# Substitutions in a minibinder for a YbaB/EbfC family protein

The target is a YbaB/EbfC DNA-binding family protein from Actinokineospora auranticolor.

Target sequence: MERQIDEWATQVRAKAETYQRLNTEMDSITGTGEAAGGDVRVTVNRAGVVTALELPEQLSGMRGPTLSGEIMRAIQRAQATLGDKVVGLMRERVPEDTASIATTADAYARQFPDVDGESDTPATPTPKPPTTTDDLDSFDANAFRTVFDNPDQF

Starting binder: SRAREIFERMLRELEEKFRKFQEKFRKKMEEAEEEGNEDAKRELEMDFLVKYMMYNAIKNDLVEQIR

All structures and binding effects here come from computation, not measurement.

## 1. V50->D

V50->D, in the binder's second helix, is expected to enhance affinity. Valine lies against the target's N23 and M26. Aspartate keeps the N23 contact and forms a salt bridge with target R46, which probably outweighs the like charge of nearby D27. This variant becomes the parent sequence.

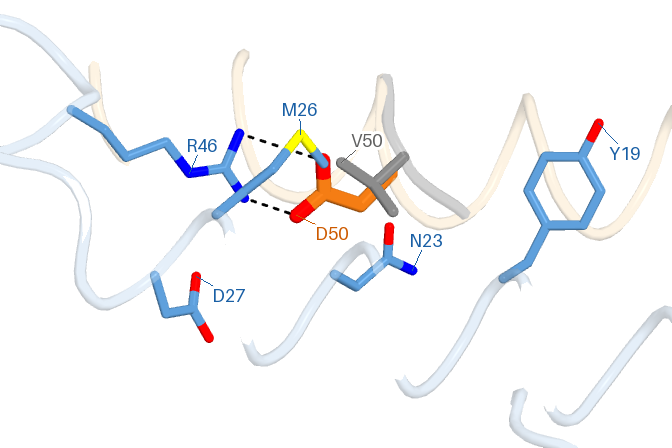
V50->D near target N23, M26, D27 and R46, with the old side chain gray, the new one orange and target residues blue. These views use one predicted model apiece and draw its polar contacts as dashes; some don't hold up in repeat predictions, and the text doesn't count them.

## 2. E13->Q and K51->R

With E13->Q and K51->R, predicted binding is about the same. Binder E13 only grazes target F154, while K51 rests on target F139. Neither replacement holds a steady contact, suggesting that the old ones contribute little here. The parent sequence stays.

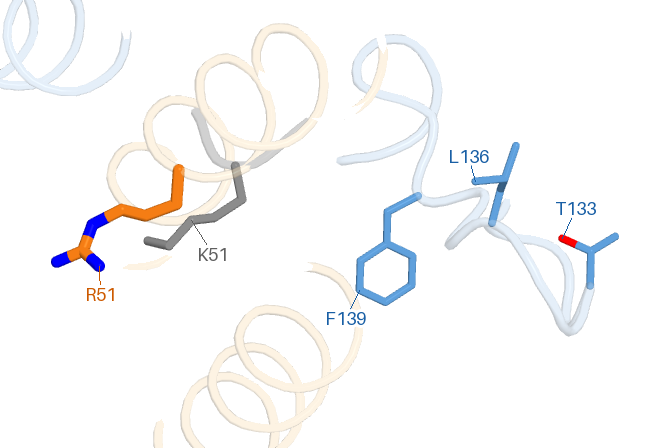
K51->R with target T133, L136 and F139.

## 3. I58->L

I58->L leaves the modelled interface roughly as good as before and is not kept. In the second helix, leucine retains isoleucine's contacts with target V12 and F144 and adds K15 and A16, while binder A57 loses K15. Either hydrophobic shape seems to fit.

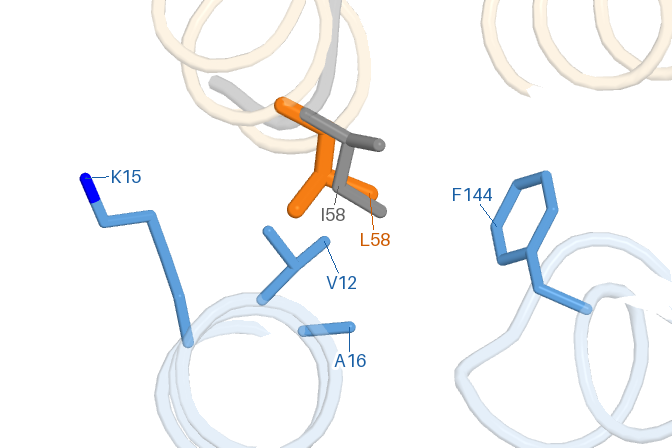
I58->L among target V12, K15, A16 and F144.

## 4. M10->F

Expected affinity hardly moves with M10->F, in the first helix. Methionine touches target W8, and the ring also reaches V147 and F154. The contacts don't explain why this wider reach brings no gain. The parent sequence is unchanged.

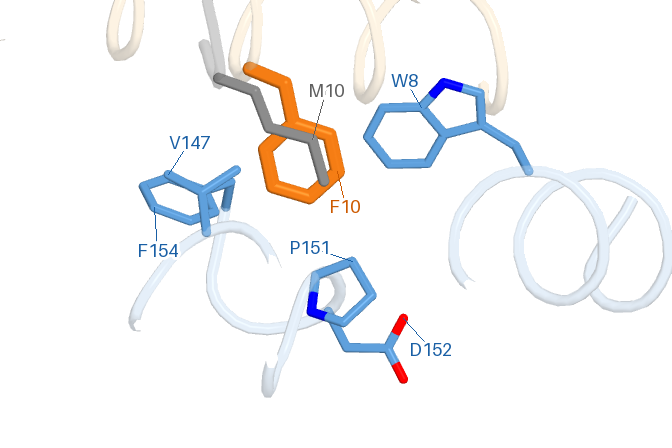
M10->F beside target W8, V147 and F154.

## 5. M46->F

Predicted binding is stronger with M46->F. This second-helix methionine meets target A47 and Y108, and phenylalanine extends the contact to target R46, Q111 and F112. A flat, nonpolar ring plausibly fills this partly aromatic site better than a flexible chain. The substitution is carried forward.

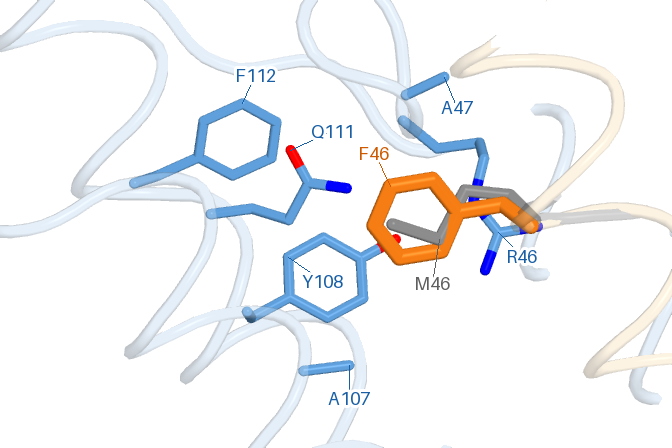
M46->F, overlaid in the new pose, with target R46, A47, Y108, Q111 and F112.

## 6. D39->Y, F48->L, D50->S and N56->V

The modelled interface deteriorates sharply with D39->Y, F48->L, D50->S and N56->V. Serine 50 has only a hydrogen bond to target R46 where aspartate had a salt bridge, a likely cost, though four changes share the result. Binder position 48 moves from target F144 to V147, position 39 stays against V49, and 56 has no steady partner. None is kept.

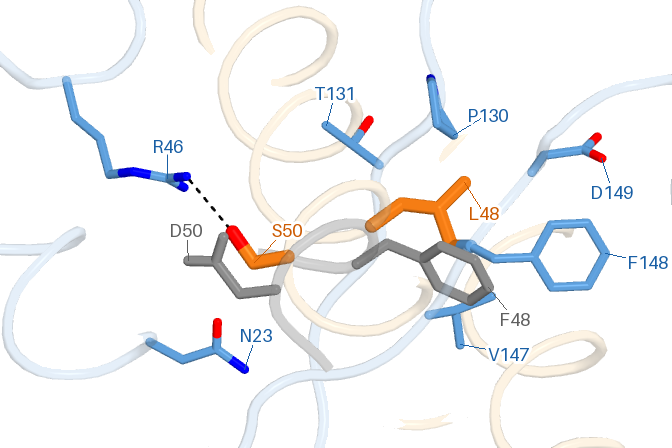
D50->S and F48->L with target N23, R46, V147 and F148.

## 7. E15->D, D39->L, E45->D and L62->Y

Together, E15->D, D39->L, E45->D and L62->Y are expected to reduce affinity. Leucine 39 only brushes target V49, which aspartate lay against, and tyrosine 62 keeps leucine's contact with target W8. Binder positions 15 and 45 make little or no contact in either form. No single cause stands out, and the set is dropped.

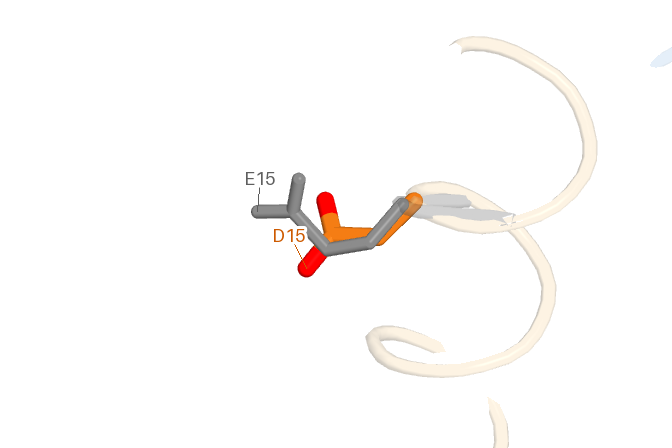
E15->D, overlaid in the new pose, with no target residue close enough to draw.

## 8. K17->V

K17->V makes no real difference to predicted binding. The first-helix lysine has no steady partner in the parent sequence, whereas valine touches target F144. This small hydrophobic contact apparently adds little, and lysine stays.

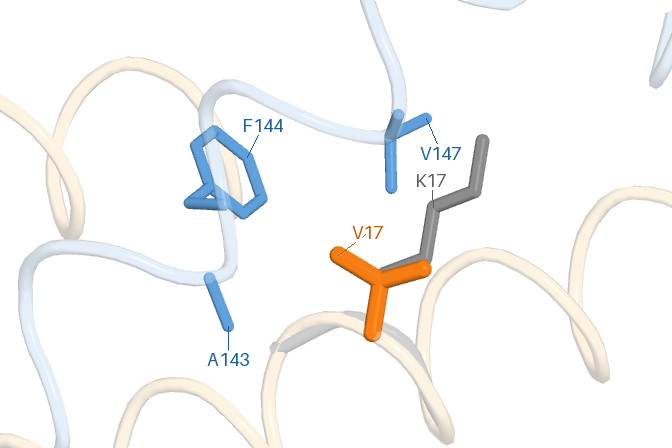
K17->V, overlaid in the new pose, near target A143, F144 and V147.

## 9. M54->S

Predicted binding is far weaker with M54->S, which is discarded. Methionine reaches from the second helix to target Y19 and Q20, and a short, polar serine probably leaves that surface uncovered. The variant cannot be placed reliably on the target, so its contacts are uncertain.

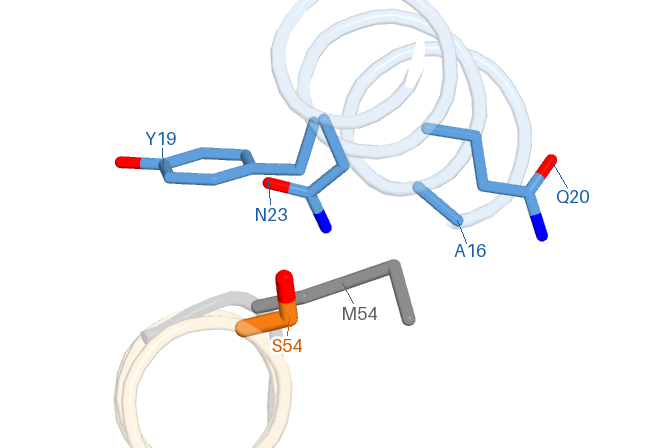
M54->S, laid onto the parent's pose, with target A16, Y19, Q20 and N23.

## 10. Q22->F and E45->A

The pair Q22->F and E45->A leaves expected affinity about level. Unlike the glutamine, phenylalanine 22 lies along the target loop from P130 to T133, while binder position 45 remains marginal. Elsewhere, binder D50 loses target N23 and binder L62 loses W8, so gains and losses may cancel. Neither substitution is retained.

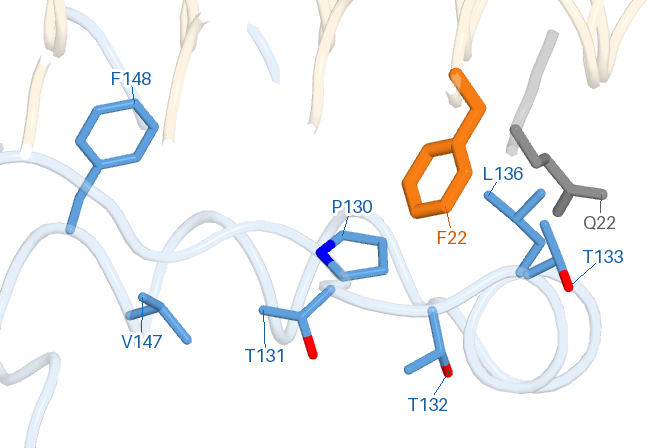
Q22->F beside target P130, T131, T132 and T133.

## 11. F46->Y and A57->L

F46->Y with A57->L is expected to reduce affinity greatly. Tyrosine keeps target R46, A47 and Y108 but loses Q111 and F112, while leucine adds target K15 to alanine's Y19 contact. The hydroxyl may suit the site poorly, or leucine may crowd the second helix against the target. The parent sequence stands.

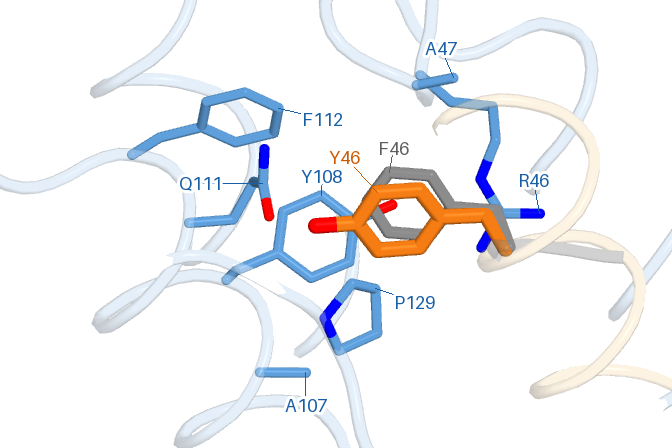
F46->Y, overlaid in the new pose, with target R46, A47, Y108, Q111 and F112.

## 12. E15->I, F25->Y, F46->W and K59->I

With E15->I, F25->Y, F46->W and K59->I, the modelled interface deteriorates badly. Tryptophan gains target A107 but loses F112, as tyrosine did, hinting that the larger ring sits less well. Isoleucine 15 picks up target F139, and binder positions 25 and 59 stay unengaged. The effects cannot be separated, and all four are dropped.

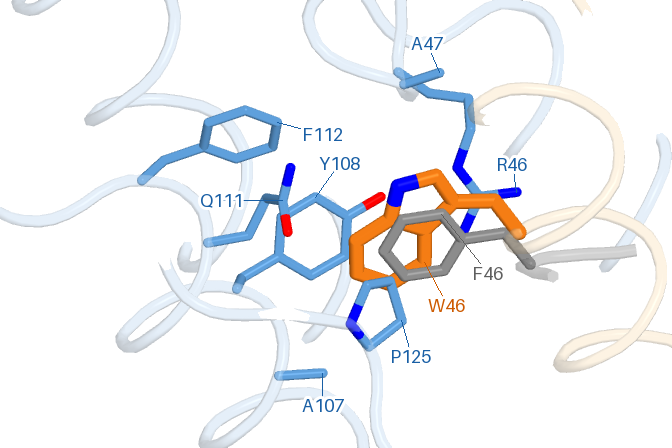
F46->W among target R46, A47, A107, Y108, Q111 and F112.

## 13. A3->L and D50->T

A3->L and D50->T give weaker predicted binding and are not adopted. At the start of the first helix, leucine adds target Q4 to alanine's I5 contact. Threonine hydrogen-bonds to target R46 but gives up the salt bridge and the contacts with N23 and M26. As with serine, a neutral hydroxyl seems a poor stand-in for the charge.

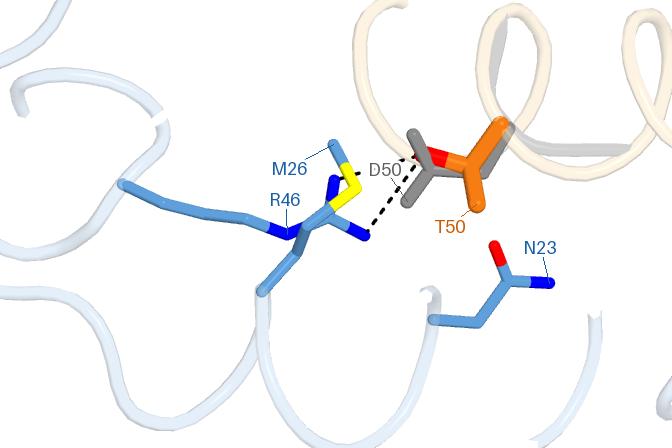
D50->T, overlaid in the new pose, near target N23, M26 and R46.

## 14. F7->Y, M10->Y, E13->R and E23->S

The modelled interface improves with F7->Y, M10->Y, E13->R and E23->S, all in the first helix. Tyrosine 7 adds target I5 to phenylalanine's W8 contact, and tyrosine 10 meets W8, where methionine has no steady hold in the current parent. Binder positions 13 and 23 show no steady contact before or after. Aromatic packing around W8 may help, but no substitution is isolated. All four enter the parent sequence.

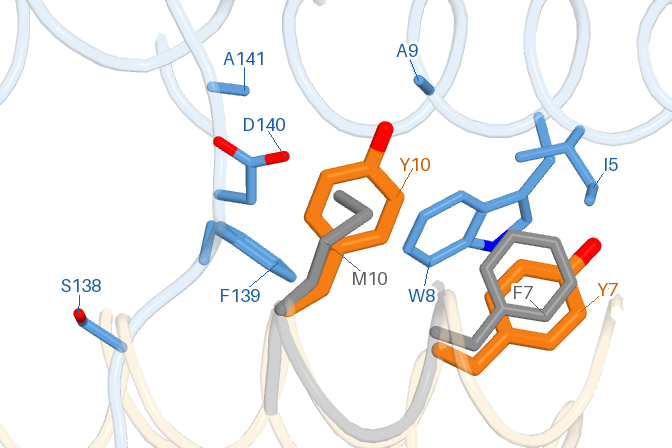
M10->Y and F7->Y, overlaid in the new pose, with target I5, W8 and A9.

## 15. L11->S and D39->R

Predicted binding weakens with L11->S and D39->R, so both are left behind. Binder position 11 has no steady target contact either way, and arginine 39 meets target V49 as aspartate did. Those contacts don't explain the decline, although binder F46 does lose target R46. Serine might also destabilize the first helix.

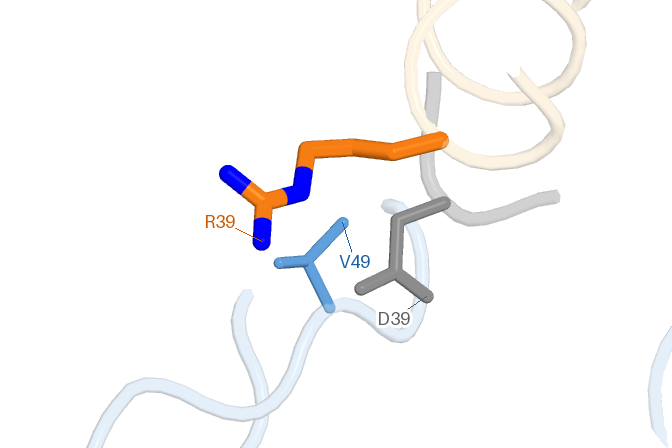
D39->R next to target V49.

## 16. F46->L and D50->N

Combining F46->L and D50->N is expected to reduce affinity markedly. The smaller leucine no longer reaches target Q111 or F112. Asparagine resembles aspartate in shape but is neutral, and it keeps only a contact with target N23, losing the R46 salt bridge. Both losses plausibly matter, and the parent sequence remains.

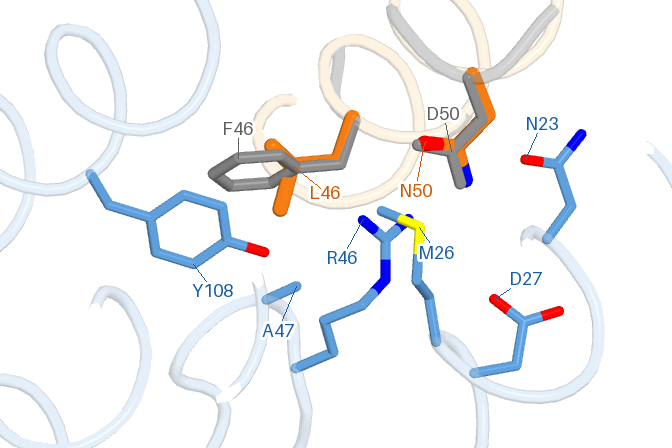
F46->L and D50->N, overlaid in the new pose, with target N23, M26, D27, R46, A47 and Y108.

## 17. L62->N

The modelled interface deteriorates with L62->N, late in the second helix. Asparagine keeps leucine's contact with target W8 and even adds a hydrogen bond to it, but the binder shifts and its I58 loses target V12. Nonpolar contact with the tryptophan seems worth more than that bond. Leucine is retained.

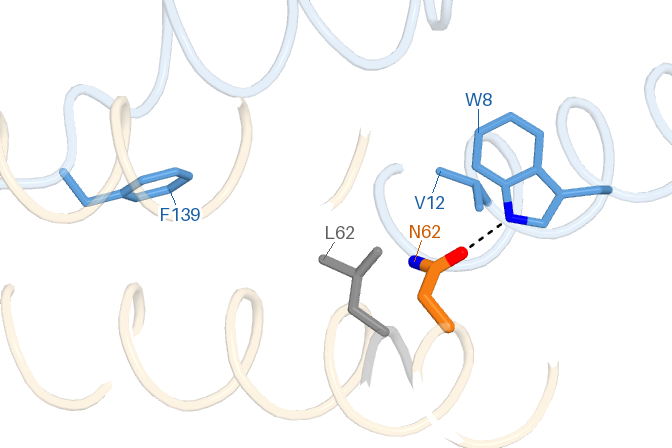
L62->N with target W8, V12 and F139.

## 18. E35->A and L62->I

E35->A and L62->I are expected to enhance affinity. Binder position 35, in the first helix, has no steady target contact in either form. Isoleucine stays against target W8, preserving the hydrophobic pairing, and binder K17 gains target T146. These small differences don't reveal which substitution helps. Both are carried forward.

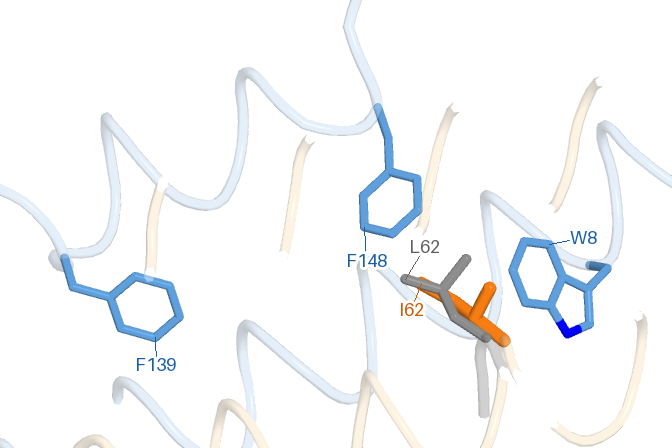
L62->I with target W8, F139 and F148.

## 19. R13->Q and I58->S

With R13->Q and I58->S, predicted binding is much weaker, and the model finds no trustworthy arrangement for the complex. In the parent sequence, binder R13 now touches target V147 and F154 and hydrogen-bonds to the V147 backbone. Binder I58 nestles among target V12, K15, A16, F144 and F148. Leucine was tolerated there, so losing hydrophobic bulk is a likely cause, though losing arginine may contribute. Neither substitution is kept.

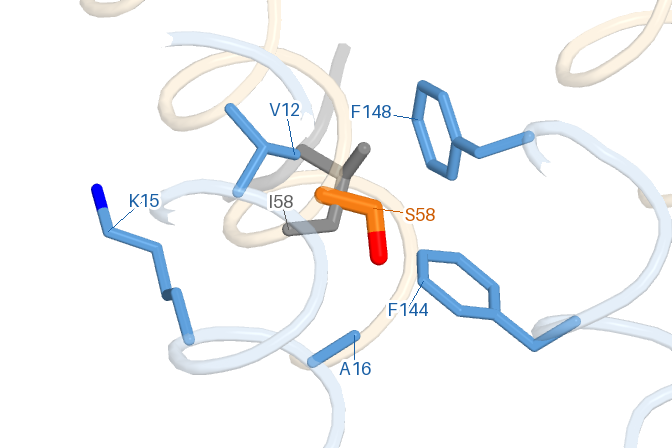
I58->S, laid onto the parent's pose, among target V12, K15, A16, F144 and F148.

## What this target wants from a binder

Variant 18 is the best overall, with a confidently modelled interface and far stronger predicted binding than the starting binder. It carries F7->Y, M10->Y, E13->R, E23->S, E35->A, M46->F, V50->D and L62->I.

Final binder: SRAREIYERYLRRLEEKFRKFQSKFRKKMEEAEEAGNEDAKRELEFDFLDKYMMYNAIKNDIVEQIR

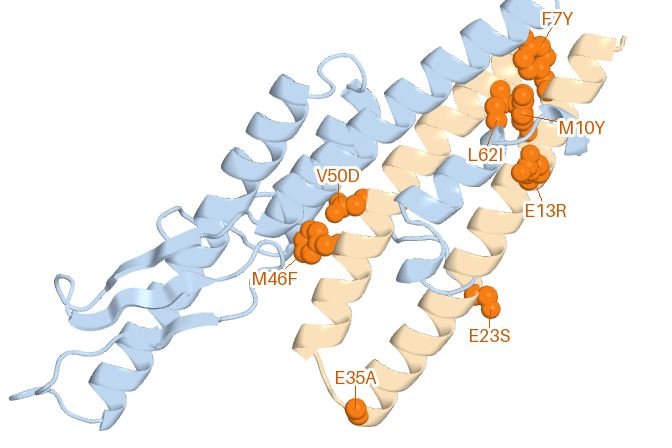
The final complex, with the target pale blue, the binder pale orange and side chains that differ from the start as orange spheres.

The predictions favor a largely hydrophobic second helix with a well-placed charge. The clearest preferences are phenylalanine at binder position 46, against target A47, Y108 and F112, and aspartate at 50, paired with target R46. Each improves the modelled interface on its own. Further along, the models favor methionine at 54 against target Y19, isoleucine or leucine at 58 near V12 and F144, and isoleucine or leucine at 62 against W8.

In the first helix, the favored design places tyrosines 7 and 10 against target W8 and arginine 13 by V147, though these arrive together and their separate worth is unknown. Binder L14, F18 and F21 cover target F139 but are never varied.

The predictions argue against small polar side chains at binder positions 54, 58 and 62. Variants with a neutral replacement for D50, or with tyrosine, tryptophan or leucine at 46, also fare worse, always alongside other substitutions. Extra hydrophobic contact alone is not enough, as the variants with F10, V17 or F22 show no predicted gain.